The target is a DUF2188 domain-containing protein from Sphingomonadaceae.

Target sequence: MPTSRNDFHVFRRGLEWAVSLHGVALDVFASQKAALNRAIDAAHQIGMQGSEAQVLLIESNSSPRPQWVFGHHPYPPTA

Starting antibody Fv, with heavy (HC) and light (LC) chains each numbered sequentially: VH: QVQLVQSGAEVKKPGASVKVSCKAFGYILTRYFTHWVRQAPGQGLEWVGWIKKGSGNTNYAQKFQGRVTMTRDTSISTAYMELSRLRSDDTAVYYCARSIRGLPDIAIWGQGTMVTVSS VL: DIQMTQSPSSVSASVGDRVTIACRASESVDIDLNWYQQRPGKAPQLLIYAAVILYSGVPSRFSGSGSGTDFTLTINSLQPEDFATYYCQQNYGLPFTFGGGTKLEIK

Every structure and every effect on binding described here is a computational prediction, not a measurement.

The first round makes the change HC S99->G in CDR-H3, where the serine has no steady contact with the target. The call is that predicted binding goes up, and this becomes the working design. The glycine makes no steady contact either, but nearby HC L103 shifts its packing from target A25 to A18. Glycine allows backbone angles that other residues resist, so it may let the loop settle differently.

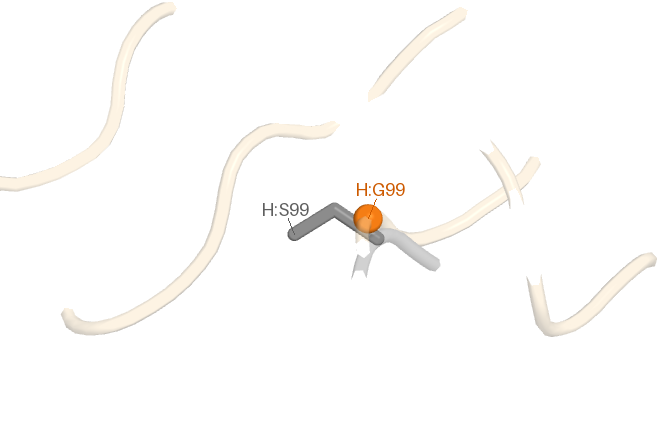
HC S99->G, with the old side chain gray and the new residue orange; target residues are blue in the close-ups, though none is near enough to appear here. These views use one predicted model apiece and draw its polar contacts as dashes; only those that persist from model to model count as bonds in the text.

Round two pairs LC N91->E with LC F96->W in CDR-L3. The asparagine only grazes target R13, and the phenylalanine has no steady target contact. With this pair, the antibody ends up with better predicted binding, and both changes carry forward. LC E91 now lies against R13 and forms a salt bridge with it, while HC L103 picks up target V28. The new charge pair is the obvious explanation, since LC W96 makes no lasting contact, but neither change is tested alone.

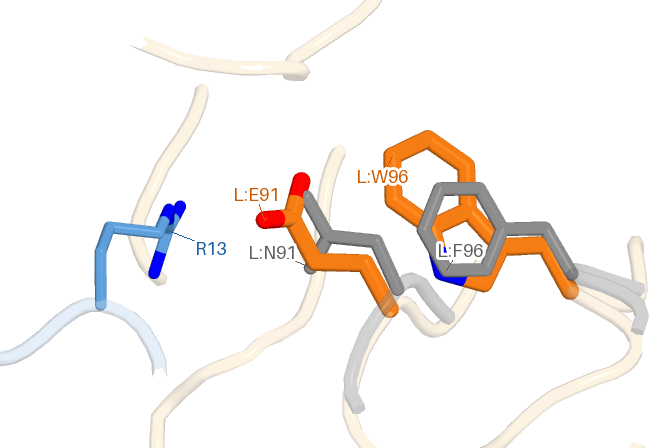
LC N91->E and LC F96->W, shown with target R13.

Next comes LC I53->N in CDR-L2, where the isoleucine rests on target H9, F11 and I58. Relative to the working design, the predicted outcome is a large loss of binding, so the isoleucine stays. The variant cannot be placed on the target with confidence, which leaves no new contacts to read. Presumably a polar amide is a poor substitute for a branched hydrocarbon on this largely nonpolar patch of strands.

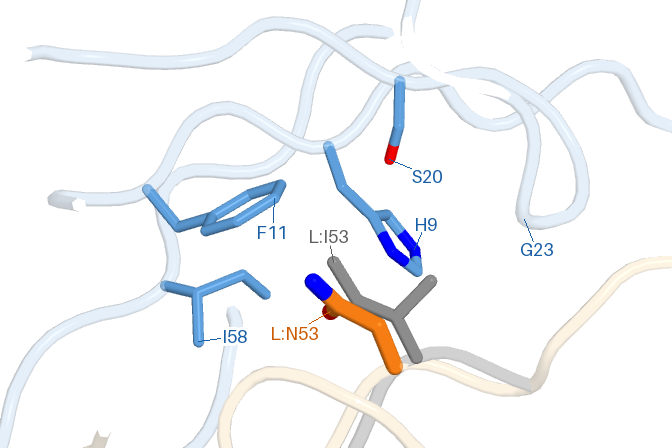
LC I53->N, with target H9, F11, S20, G23 and I58.

Round four tries HC I100->M in CDR-H3, at an isoleucine that just brushes target A25. On a quick look at the prediction, it seems to help binding, and it joins the working design. The methionine packs properly against A25, probably because its longer, unbranched chain can reach the small alanine. Elsewhere, LC S67 gains hydrogen bonds to target S60 and N61, and LC I31 loses its packing on target E59, so the effect may not be purely local.

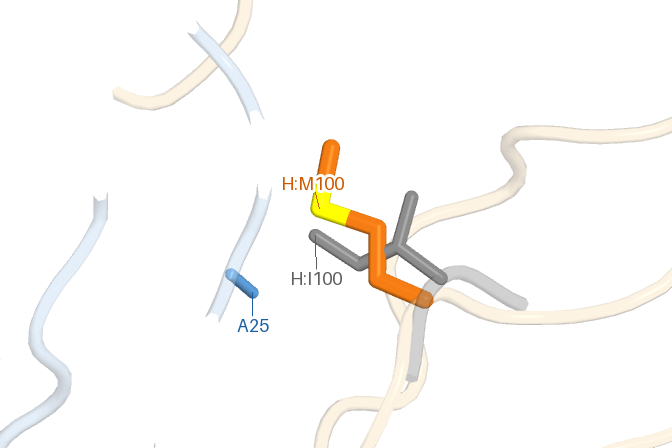
HC I100->M beside target A25.

In CDR-L1, LC N34->S replaces an asparagine that has only glancing contact with target R13. My note on this one reads: probably a much worse binder, by prediction. It is dropped. The serine has no steady target contact, and LC E91 stops packing against R13. The asparagine may therefore help hold the glutamate and arginine together, a supporting role that its own slight contact would not suggest.

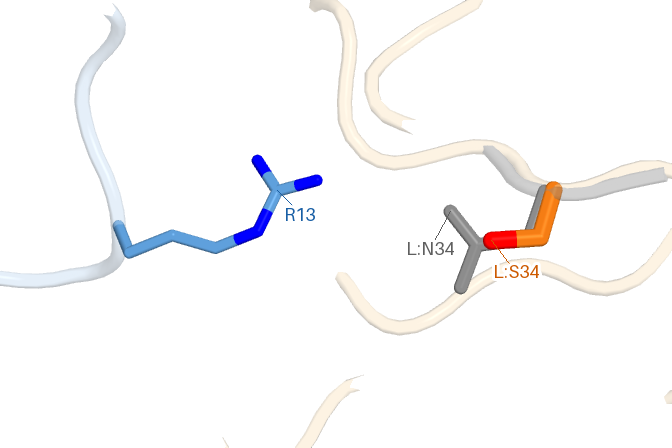
LC N34->S beside target R13.

Round six combines HC R101->L with LC I53->N. The CDR-H3 arginine skims target A25 and L26, while the isoleucine sits on target H9, F11 and I58. Introduce the two and you get a steep decline in predicted binding, so neither is kept. HC L101 skims the same two residues. LC N53 packs against and hydrogen-bonds to H9 but gives up F11 and I58, and LC Y49 loses its bond to the target G23 backbone while gaining packing on target S20. Since the asparagine does badly alone, lost nonpolar contact could account for the result; the leucine's own effect is unknown.

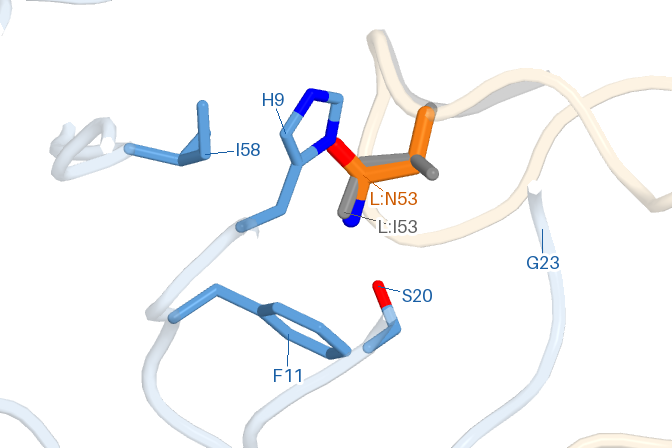
The LC I53->N change of this pair, with target H9, F11, S20, G23 and I58.

LC D32->W alters a CDR-L1 aspartate that, in the working design, forms a salt bridge with target R13. Here the call is that predicted binding is sharply down, and the aspartate is retained. No reliable model of the complex emerges. Tryptophan removes a negative charge and adds a large ring next to the arginine, and either could be responsible.

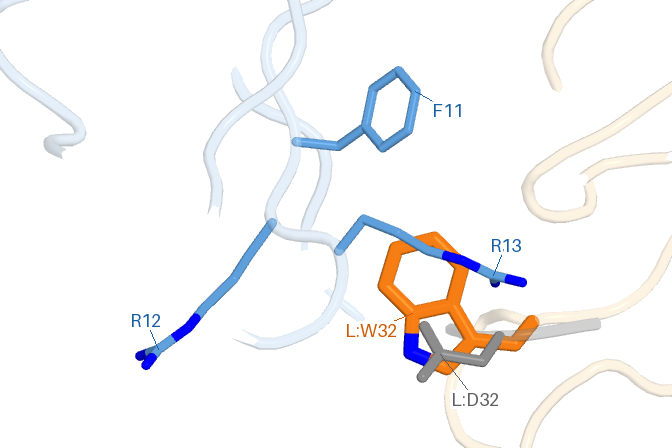
LC D32->W, with target F11, R12 and R13.

Round eight makes LC D30->L and LC Y49->W together. The CDR-L1 aspartate has a salt bridge to target R12 and a hydrogen bond to target S60. The tyrosine, a framework residue, lies against target F11 and G23 and hydrogen-bonds to S20 and the G23 backbone. As for this combination, the antibody is predicted to end up binding far worse, and the working design stands.

LC L30 loses both polar interactions and hardly reaches S60. LC W49 keeps the backbone bond and spreads over target F11, S20, G23, V24 and A25. Although LC I31 gains contact with F11, HC L103 comes off F11 and A18, and LC S67 loses its bond to S60. The missing charge and crowding by the larger ring are both plausible causes, and this round cannot separate them.

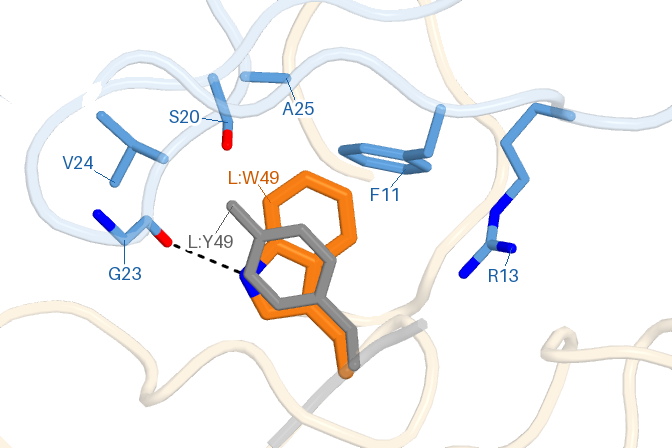
LC Y49->W, with target F11, R13, S20, G23, V24 and A25.

The next pair is LC D32->E and LC S56->V. The aspartate is again the partner of target R13, and the CDR-L2 serine lightly touches target H22, G23 and V24. Against the working design, the computed binding outcome is a heavy loss, and both are discarded. LC E32 hydrogen-bonds to the target G14 backbone instead of bridging to R13, and LC V56 packs against V24. R13 gains packing from HC D105 and a hydrogen bond from LC N34. I suspect that the extra methylene carries the carboxylate out of position, though the valine may share the blame.

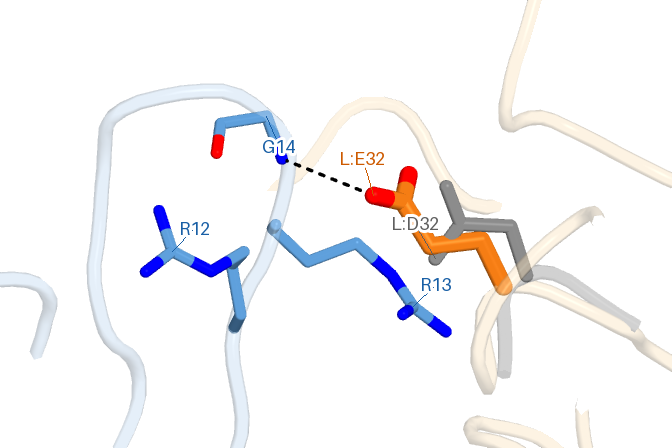
LC D32->E, with target R12, R13 and G14.

Round ten tests HC D105->Q, at a CDR-H3 aspartate that also forms a salt bridge with target R13. A quick reading of the prediction is that this seems to hurt binding badly, so it is not adopted. The variant has no trustworthy placement on the target. Glutamine can hydrogen-bond but is neutral and longer, which suggests that the site depends on the aspartate's charge, its short reach, or both.

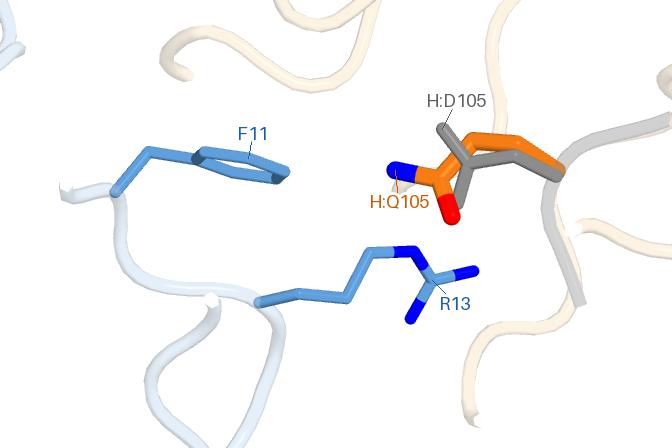
HC D105->Q, with target F11 and R13.

In the same loop, HC L103->M changes a leucine nestled against target F11, R13, A18 and V28. I would annotate it as probably neutral for predicted binding, and the working design keeps its leucine. Methionine holds on to F11 and R13 but not A18 or V28, while HC D105 adds packing against R13. Another nonpolar side chain of similar size can apparently do the essential job here.

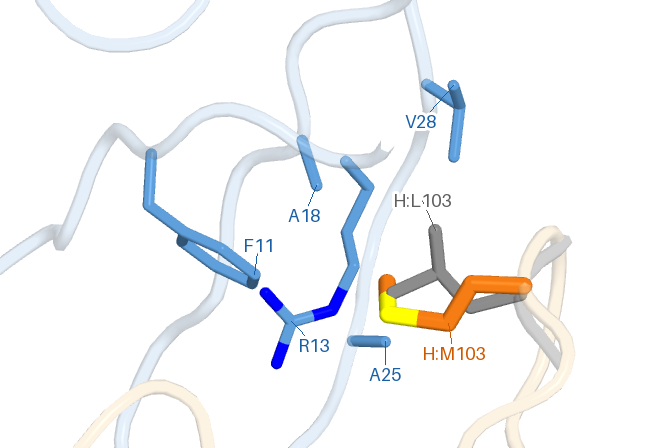
HC L103->M, with target F11, R13, A18, A25 and V28.

Round twelve is LC Y49->A, at the tyrosine that covers target F11 and G23 and bonds to S20 and the G23 backbone. Put alanine there and what you get is a large drop in expected binding, so the tyrosine remains. The alanine makes none of those contacts and only grazes target R13. New contacts to R13 from HC D105 and LC N34 apparently cannot make up for the missing ring and hydroxyl.

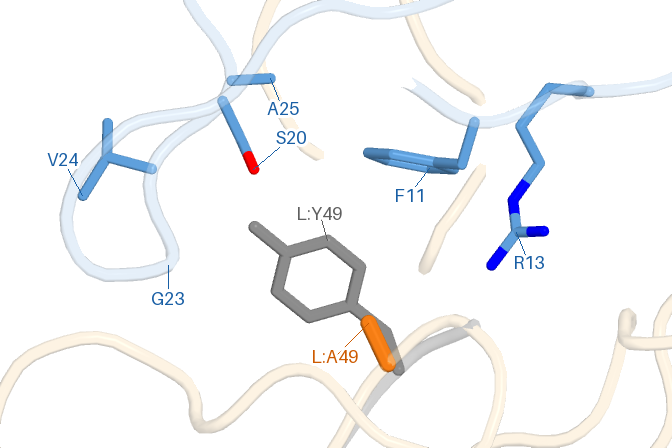
LC Y49->A, with target F11, R13, S20, G23, V24 and A25.

LC Y49->T then replaces the same tyrosine, with its contacts to target F11, S20 and G23. The computed call is that binding is down, though less severely than with alanine, and the change is left behind. Threonine also barely reaches target R13, and its hydroxyl does not recover the tyrosine's bonds, probably because the side chain is too short. HC R101 gains a hydrogen bond to the target L26 backbone, and LC S56 makes a backbone-to-backbone bond with target H22, which might soften the loss.

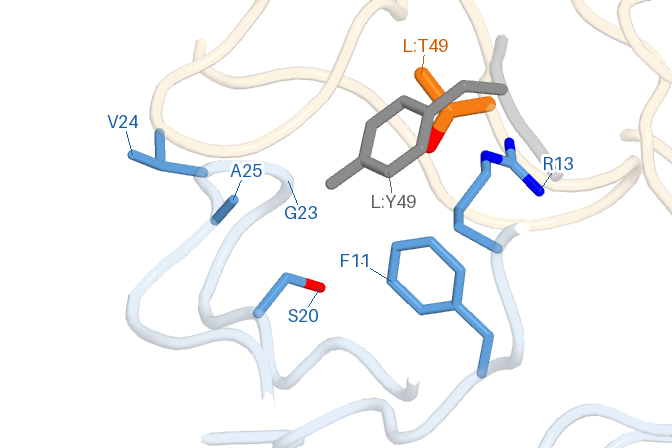
LC Y49->T, with target F11, R13, S20, G23, V24 and A25.

Round fourteen brings HC L103->D, at the leucine that contacts target F11, R13, A18 and V28. As for this change, the antibody ends up binding far worse in the prediction, and the leucine stays. The complex cannot be modelled confidently. An acid near R13 might look attractive, but the other neighbours are nonpolar. Given that methionine is tolerated, the likely problem is lost packing together with the cost of stripping water from a carboxylate.

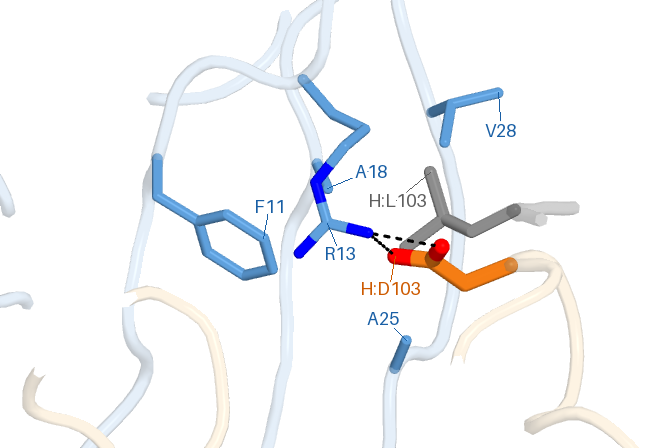
HC L103->D, with target F11, R13, A18, A25 and V28.

HC D105->R returns to the heavy-chain aspartate that pairs with target R13. Compared with the working design, the predicted result for binding is a major loss, and the change is set aside. There is no dependable structure to inspect. Reversing the charge would put one arginine against another, and as glutamine also does badly, the simplest reading is that this position needs its negative charge.

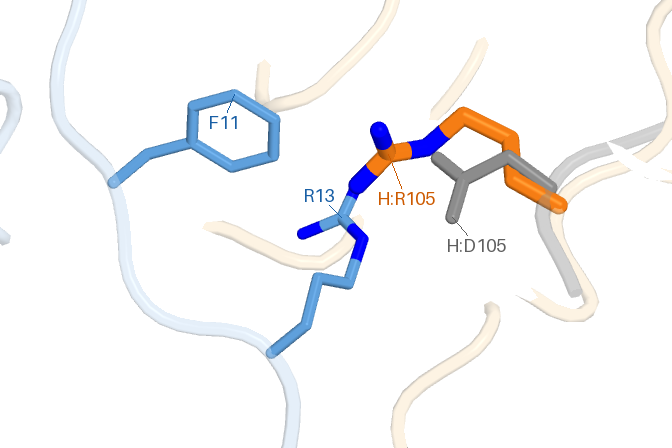
HC D105->R, laid onto the working design's pose, with target F11 and R13.

Round sixteen combines HC D105->R with LC I53->Y, replacing the aspartate that bridges to target R13 and the isoleucine that rests on target H9, F11 and I58. In brief, the pair seems to hurt predicted binding greatly, and neither change is taken up. Again the model gives no convincing arrangement of the two proteins. The arginine alone already produces a large loss, so this says little about tyrosine at LC position 53.

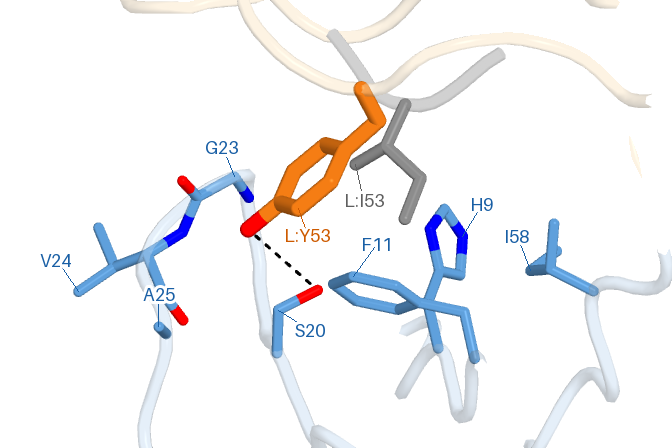
LC I53->Y, with target H9, F11, S20, G23, V24, A25 and I58.

The best design overall is the working design left by round four, carrying HC S99->G, HC I100->M, LC N91->E and LC F96->W. It is predicted to bind far better than the starting antibody, and its interface is modelled with confidence.

Final design: VH: QVQLVQSGAEVKKPGASVKVSCKAFGYILTRYFTHWVRQAPGQGLEWVGWIKKGSGNTNYAQKFQGRVTMTRDTSISTAYMELSRLRSDDTAVYYCARGMRGLPDIAIWGQGTMVTVSS VL: DIQMTQSPSSVSASVGDRVTIACRASESVDIDLNWYQQRPGKAPQLLIYAAVILYSGVPSRFSGSGSGTDFTLTINSLQPEDFATYYCQQEYGLPWTFGGGTKLEIK

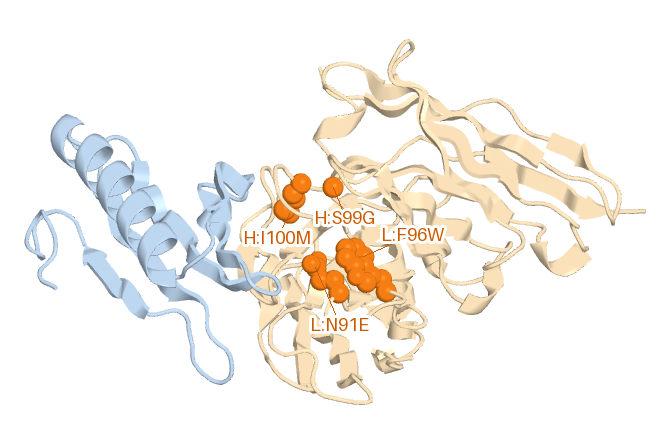
The whole final complex, with the target pale blue, the antibody pale orange and the side chains that differ from the start as orange spheres.

What the predictions favor against this target is, first, a set of well-placed acids around its R13: HC D105, LC D32 and LC E91, with LC N34 apparently in support. LC D30 supplies another acid for target R12. Second, they favor nonpolar cover over target F11 and its strand neighbours. That means leucine or methionine at HC 103, isoleucine at LC 53, and tyrosine at LC 49, which also hydrogen-bonds to target S20 and G23. Around this core, they prefer glycine at HC 99 and a methionine at HC 100 that reaches target A25. LC I31, A50, V52 and S67 also contact the target but are never varied.

The predictions argue against removing or reversing the charges that meet R13, putting polar side chains at HC 103 or LC 53, and shrinking LC Y49 or LC N34. Lengthening LC D32 to glutamate, enlarging LC Y49 to tryptophan and replacing LC D30 with leucine also look risky, although each is seen only alongside a second change.